Design review of a minibinder against an amidohydrolase family protein

The target was an amidohydrolase family protein, possibly a single domain of it. The site was formed mostly by loops, which presented a mix of aromatic, aliphatic and charged side chains.

Target sequence: MFIDIHVHVRRQPGFPRNWLGETFATPEQLISMYDERSIDAGVILPMVSPEGLRVPQSLENVLLTCYEYPSRFIPFCNLDPRMITNTPDAPLDEFLLFYQDKGCKGVGEIMANLPFDHPMVDNMFRCCEATSMPVIFHVATRIGGMYGLLDHRGLPLLDRALDKFPELTFLGHSQAFWSEIAPIDNDELRGHYPTGPIESPGRVVTLMRNHDNLHGDLSAKSGFNAISRDREFGISFMNEFQDRLYFGTDITSPRTTTPLVDYLIELRDHGELSASVFKKIARGNAKRLLGI

Starting binder, 83 residues: SIVEEYRNELKALYGKFKKAAANGEVNFKVLEEFIDQGFAILVKYGADKGLTHNIDAEVLQIQRDFGRDLKEMKRKLEREAAQ

Predicted starting complex, target first:
């Protein structure tokens, strides 16, 4: 039923990801979770930046996991803008082509805690565009104490990147992206989960209307909150952008919950979302984007 | 604030755990329930993915102490089950 655009997994879980001692799900745990949720396949997003991980993850280990379960896992590659030469002219396109040849279908999750318009970030996007590698990114609200590319209220730096790289597909993700589905009047809420009705379109809506290359990754609590906090607005949003929205989970541990699964099925079964729009968001858009 | 709410929920859950542990009421099932509730709090406040609230020393201390006590309780229960 579903193809998951956004999942993290480890064959060897390694150092715990939080103070509860939680570790990443193993491939077998993830397959079990997928079978319980009618999820046919998932895109593994490697973690490579020091801000967003406990232990570096090799792309070779991600590829081996995908080769072990070729009907269940699709590899992305990933990089940090500072890799290779730590300069804004690093040949990141050579790196991307190498892993594209190994079967990697895109780049993500970008977690580097640099300004969204940093020269090395621009170089990374240029190289992703040159190699036709779609990018999934995390937006941060500050430097330090979190991961992701820094942007400001209204997403002005993303707006400029979308103009600068019109042939690059950007998949937006995270609290600071999805909170902007509605206007933000409290900066504290940018990095969190605003609730309540949506009385007018936020910057995510206007950016998606103005830029065909901005797509939406509905994974995690942030993606689910964006389309469920106002049921009627969320349905309207999914109908308008039906060709550029992607089901995802952001499963990272065996305890991760996936309320988007049951929510989308409920909307379809109640006739609130058409079967055509449901199929696009659930799996069709991911198949088209990634050539799978 | 969001930091104050997170701190208060952590303190409340840790207080319940310490009471249950002191009363000898923590078995494997009860331990998993505390870990599940702790994880739900992390998700609620966006802390499950490595977000840090380093600007609040009390939150950091609670996280360190609670995490240590959960790990020690797990080791204790595993040792007892092996016997």

At the start, binder L10, L42, Q63 and F66 surrounded target W19. On the binder's second helix, E32 and D36 formed salt bridges with target R255, while I35 and F39 lay against it. The following loop reached target R17, R142, M146, Y147 and D250, and binder I2 met target E188 and H192. All structures and outcomes here were computed, not measured. Each mutant was built on and compared with the reference, meaning the best design up to that point.

The first mutant combined F39Q, K49H and Q63M. F39 had touched target L20, E22 and R255, K49 had met target Y147 and paired with D250, and Q63 had hydrogen-bonded to target W19. Predicted binding was about the same, and the start remained the reference. Q39 kept only E22, H49 lost the salt bridge but hydrogen-bonded to Y147, and M63 touched W19 without a hydrogen bond. New bonds, including one from binder Y45's backbone to target H192, may have offset the losses.

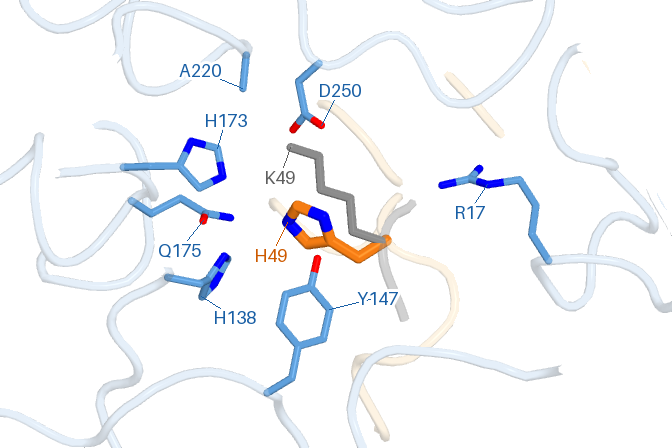
K49H is shown near target Y147 and D250, with the old side chain gray, the new one orange and target residues blue. Here and below, any dashes link polar atoms that lie close in one sampled model; some don't hold up in repeat predictions, and the text doesn't count them.

I35S was paired with K49H, altering residues that had touched target R255 and the Y147 and D250 patch, respectively. The pair left predicted binding essentially unchanged and was set aside. The S35 backbone hydrogen-bonded to R255, and H49 again bonded to Y147, suggesting a roughly even exchange of contacts.

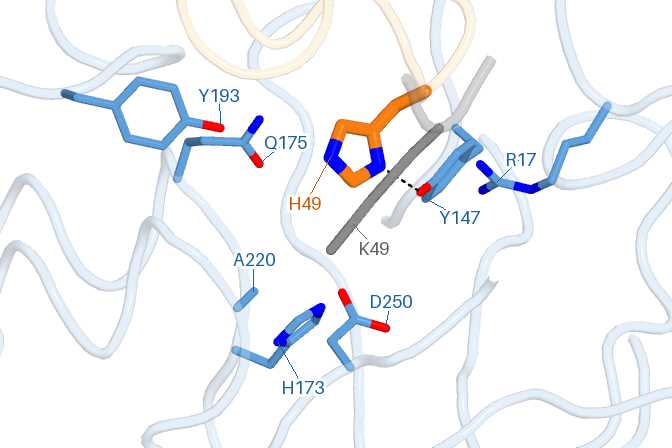
K49H is shown among target Y147, Q175, Y193 and D250.

L42D and D48L came next. L42 had rested against target N18, W19 and L20, and the D48 backbone had bonded to target R17. Together they were predicted to boost binding, and this mutant became the reference. D42 hydrogen-bonded to W19 while binder Q63 stopped doing so, L48 lay against N18, and binder I35 drew away from target R255. Aspartate can accept a hydrogen bond from the tryptophan ring's NH, a plausible source of the gain, though neither swap was tested alone.

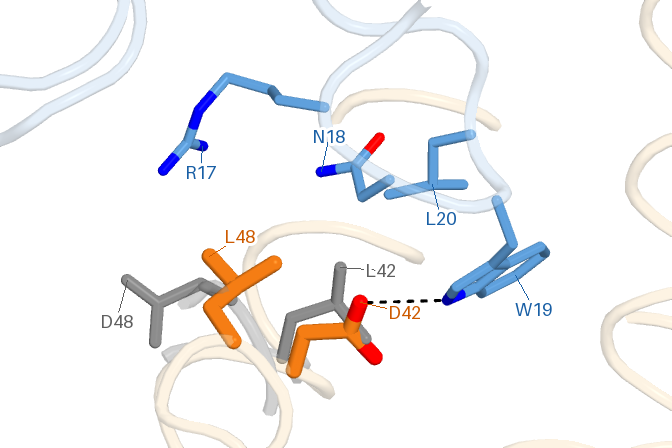
L42D and D48L are shown beside target R17, N18, W19 and L20.

F39A, L51D and I55A removed three hydrophobic side chains. F39 had contacted target E22 and R255, whereas L51 and I55 had only grazed the region around target R142 and G145. The mutant was predicted to bind about as well as the reference and was not kept. A39 made only faint contact, D51 and A55 found no lasting partner, and binder D42 lost its packing against target W19. The contacts did not explain why this cost so little.

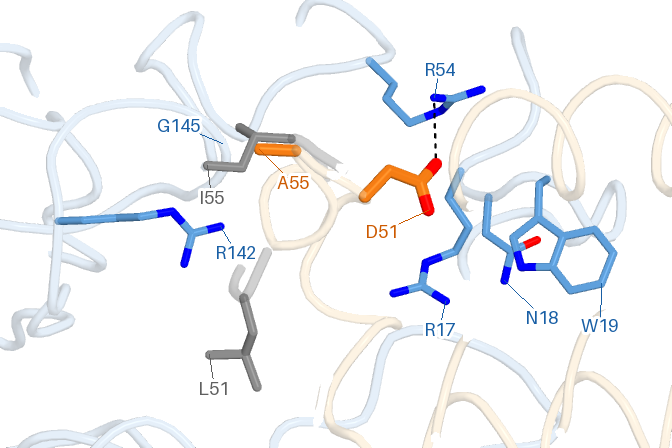
L51D and I55A are shown with target R17, W19, R142 and G145, with the old binder overlaid on the new pose.

In the mutant carrying I2K and G46Q, the original isoleucine had touched target E188 and H192, and the glycine had skirted target Q175 and Y193. Weaker binding was predicted. K2 kept the old contacts, but the binder shifted, gaining some contacts elsewhere while separating L48 from target N18 and breaking the salt bridge from K49 to target D250. Glycine allows backbone angles that glutamine disfavors, so the loop may have been strained.

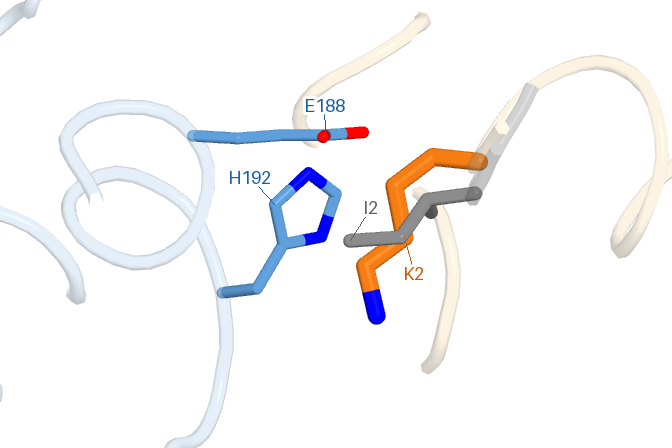
I2K is shown with target E188 and H192.

I2Y, G50L and F66Q altered three separate patches. I2 had met target E188 and H192, G50 had lain near the target loop bearing Y147, and F66 had pressed against target W19. These swaps were predicted to diminish binding greatly. No reliable pose emerged, so a crowded loop or lost aromatic packing could only be guessed at as causes.

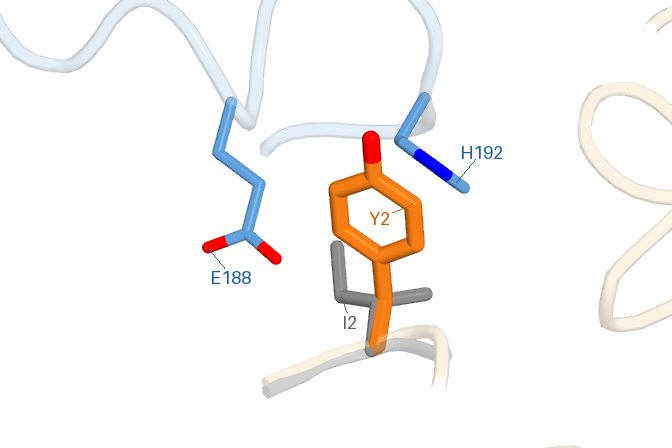
I2Y is shown near target E188 and H192, with the mutant overlaid on the reference pose.

Y6A, I35V and T52K replaced residues at the fringe of the interface, near target W19, R255 and R142, respectively. This mutant was predicted to bind more weakly. V35 settled against R255 and binder F39 reached target L20, but A6 had no stable contact, K52 only brushed target G145, and binder L48 left target N18. A positive charge near R142 may have been unfavorable, or removing tyrosine may have loosened the binder's own packing.

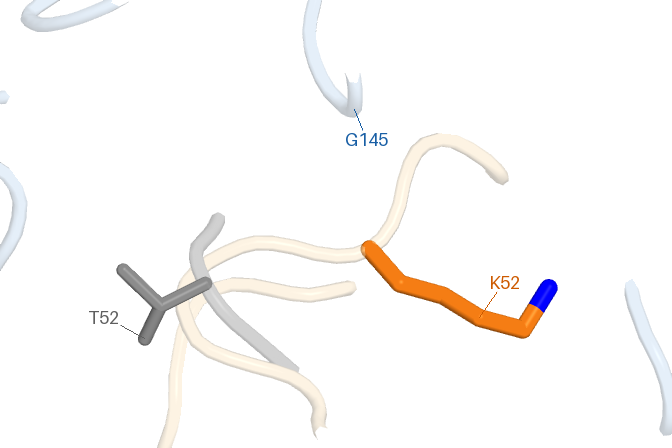
T52K is shown with target G145, with the old binder overlaid on the new pose.

Another mutant carried D42N, N54S and I55R. D42 had hydrogen-bonded to target W19, N54 had bonded to the backbone of target G145, and I55 had sat near target R142. The combination was predicted to diminish binding. Both hydrogen bonds disappeared, as did the salt bridge from binder K49 to target D250. R55 also brought its positive charge close to R142, probably adding repulsion to those losses.

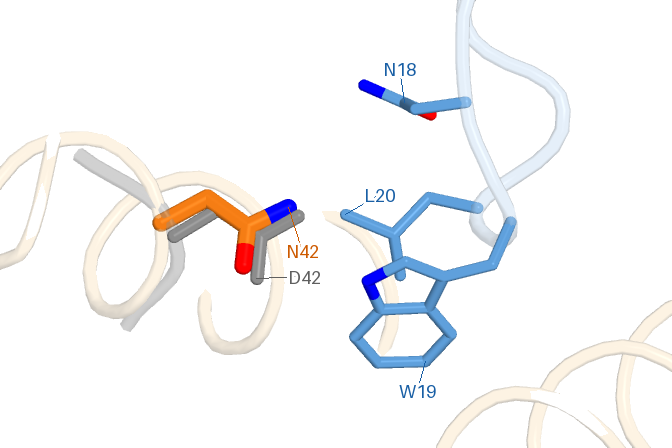
D42N is shown beside target N18, W19 and L20.

F39W and G67D changed a ring that had contacted target E22 and R255 and a glycine at the edge of target W19. Far weaker binding was predicted, and the binder could not be placed with confidence. Either larger side chain might have lacked room, but there were no dependable contacts to confirm that.

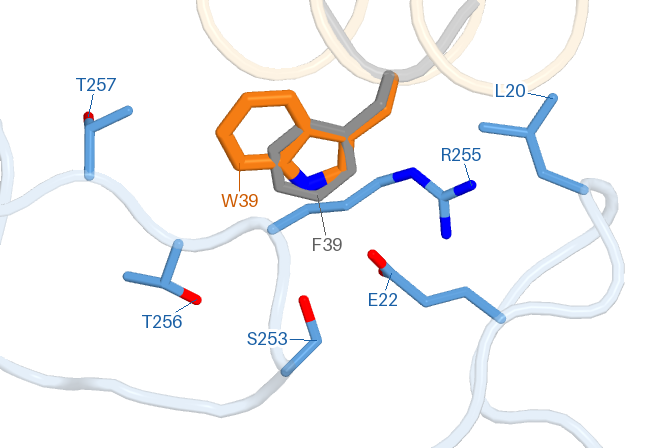
F39W is shown near target L20, E22 and R255, with the mutant overlaid on the reference pose.

L51I and Q63N were made where L51 had loosely bordered target M146 and its neighbors and Q63 had leaned on target W19. The mutant was predicted to bind more weakly. Yet I51 packed against M146, N63 still touched W19, and binder K49 gained contact with target Y147, so the contacts offered no clear explanation.

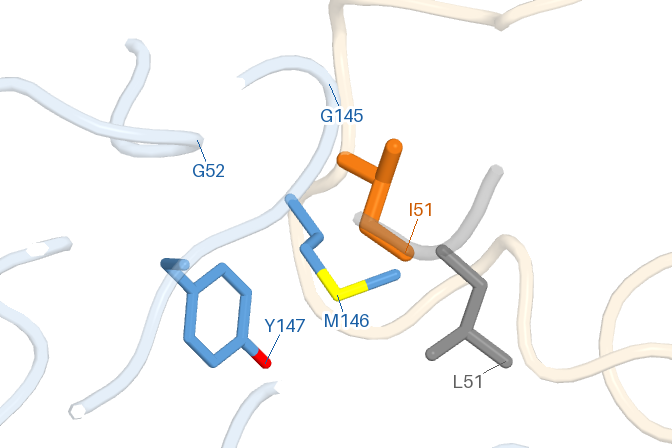
L51I is shown with target G145, M146 and Y147, with the old binder overlaid on the new pose.

F39Y, L51R and L70M followed. F39 had lain against target E22 and R255, while L51 and L70 had made glancing contacts around target M146 and W19, respectively. Predicted binding held level, and the reference stayed. Y39 kept both partners and added target L20, M70 reached W19, and R51 only skimmed M146. Tyrosine apparently could fill the role of phenylalanine here.

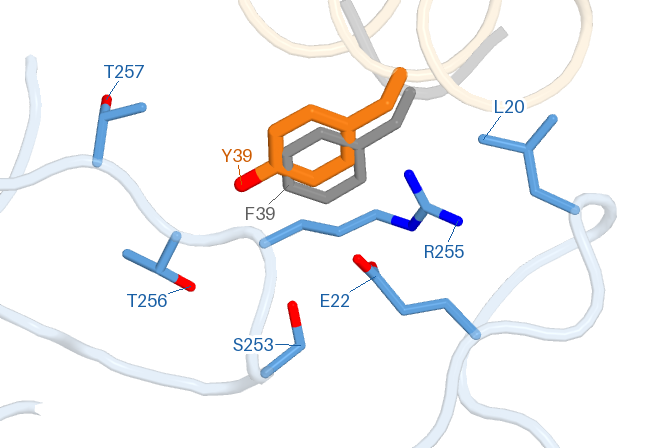
F39Y is shown among target L20, E22, R255 and T256.

I2K was then combined with L48S. I2 had touched target E188 and H192, and L48 had touched target N18. No appreciable change in binding was predicted, and neither swap was kept. K2 retained H192 and its backbone bond to E188, the S48 backbone bonded to target R17, and binder K49 gained a salt bridge with target E109. Lysine thus seemed tolerable at position 2, which cast suspicion on G46Q in the earlier pairing.

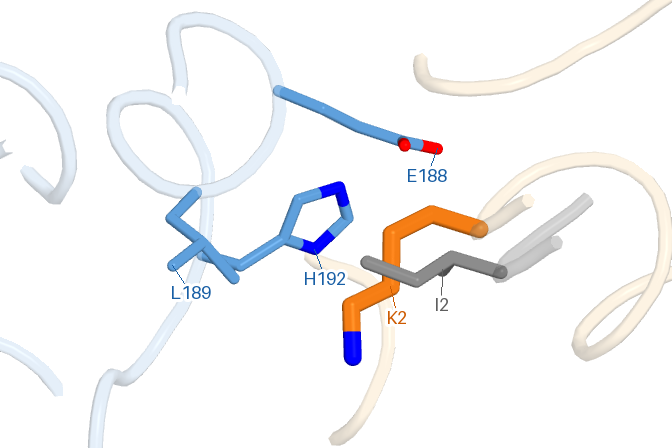
I2K is shown with target E188, L189 and H192.

L48D, L51D and I55A all fell in the binder's loop, where L48 had rested on target N18 and the other two had lightly brushed target R142 and G145. They were predicted to boost binding greatly, and the mutant became the reference. D51 formed a salt bridge with R142 and lay against target M146. Binder K49 bonded to the backbone of target D250, and binder G50 paired backbone to backbone with target Y147. D48 only grazed target R17, and A55 had no steady partner. Charge pairing probably helped seat the loop, but L51D and I55A had brought no gain alongside F39A, so any benefit seemed to depend on D48, F39 or both.

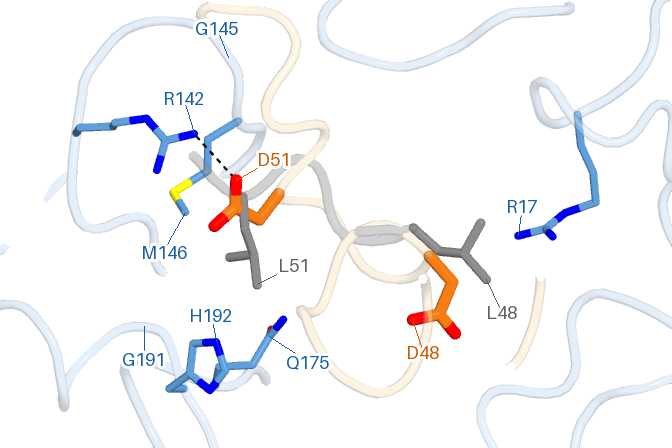
L51D and L48D are shown with target R17, R142, G145 and M146.

I2N, I35F and Q63I were tried on this background. I2 had contacted target E188 and H192, I35 target R255, and Q63 target W19. The prediction was for weaker binding. N2 hydrogen-bonded to H192 but lost E188, F35 met target L20 instead of R255, and I63 stayed on W19. Giving up the E188 and R255 contacts may have outweighed the new ones.

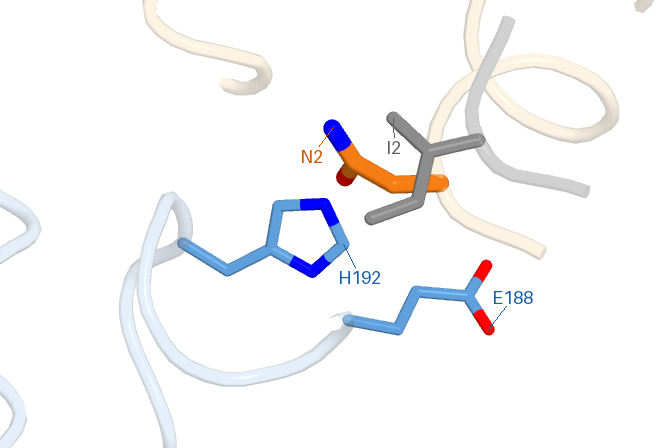
I2N is shown beside target E188 and H192.

G38F and D51W introduced two large rings. G38 had been just within reach of target W19 and L20, and D51 had engaged target R142 and M146. This mutant was predicted to bind far more weakly. W51 bonded to the backbone of target G191 in place of the salt bridge, and F38 met L20. Around W19, binder L10, D42 and F66 lost interactions as L60 and R64 moved in. Both the missing charge and the rearranged pocket probably contributed.

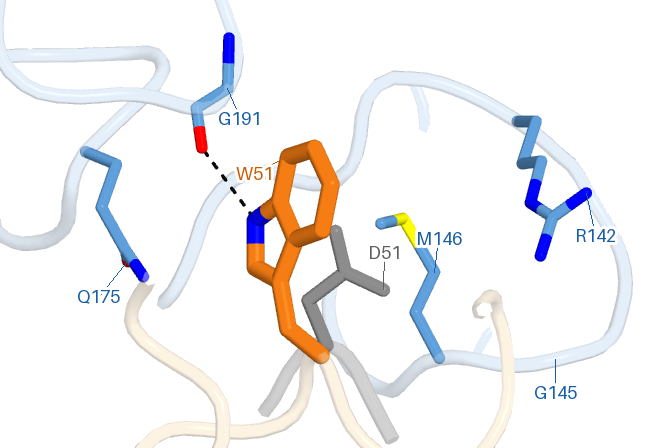
D51W is shown with target R142, M146 and G191.

K44Y and Q63W replaced a lysine loosely adjoining target Y193 and K221 and a glutamine lying on target W19. They were predicted to diminish binding sharply, and no trustworthy pose was obtained. Tryptophan may have been too bulky beside W19, although its effect could not be separated from that of the tyrosine.

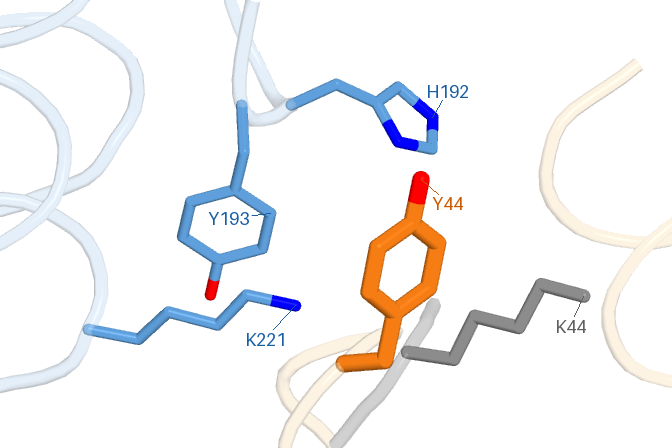
K44Y is shown near target H192, Y193 and K221, with the mutant overlaid on the reference pose.

V43Q was paired with G50L. V43 had made slight contact with target Y193 and K221, and the G50 backbone had hydrogen-bonded to target Y147. Much weaker binding was predicted. Q43 gained hydrogen bonds to target K221 and T257, but L50 merely rested against Y147, and binder D51 lost target R142 and M146. Both mutants containing G50L fared very poorly, suggesting that the loop needed glycine here, though the swap was never isolated.

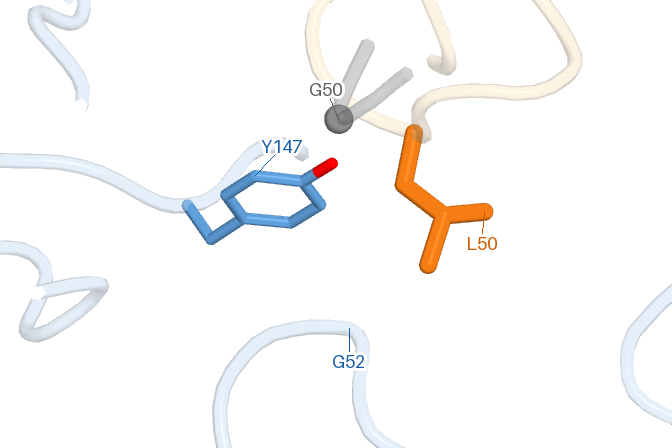
G50L is shown with target G52 and Y147.

The best design overall was the mutant made with L48D, L51D and I55A, which was predicted to bind far more tightly than the start and had a confidently modelled interface. Because position 48 had returned to aspartate, its net swaps were L42D, L51D and I55A.

Final sequence: SIVEEYRNELKALYGKFKKAAANGEVNFKVLEEFIDQGFAIDVKYGADKGDTHNADAEVLQIQRDFGRDLKEMKRKLEREAAQ

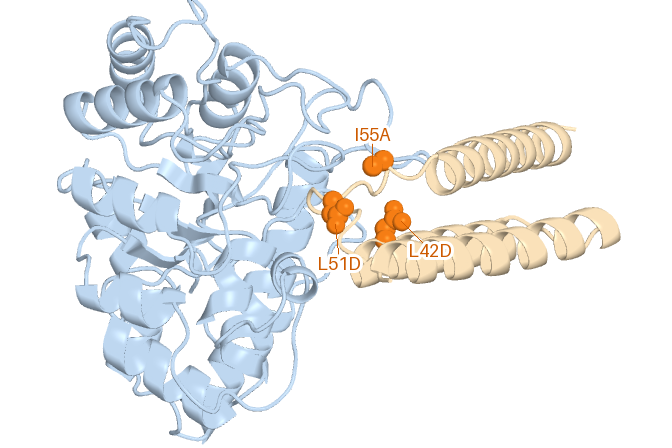
The whole final complex is shown with the target pale blue, the binder pale orange and the side chains that differ from the start as orange spheres.

Taken together, the predictions favored a binder loop with K49 against target D250, a glycine at 50 bonding to target Y147, an aspartate at 51 facing target R142, and T52 bonding to the backbone of target G145. That arrangement came with aspartate at 48 and a small side chain at 55. Around target W19, they favored a hydrogen-bonding aspartate at binder position 42, with L10, Q63 and F66 supplying the packing. Target R255 was held by acidic E32 and D36 and hydrophobic I35 and F39, although position 39 accepted several substitutes. Binder I2 covered target E188 and H192.

The predictions argued against replacing binder glycines 38, 46, 50 and 67 with larger residues, placing tryptophan at 39, 51 or 63, and adding positive charge at 52 or 55, near target R142. Each of these cautions rested on mutants with several swaps, so none was established for a single position alone.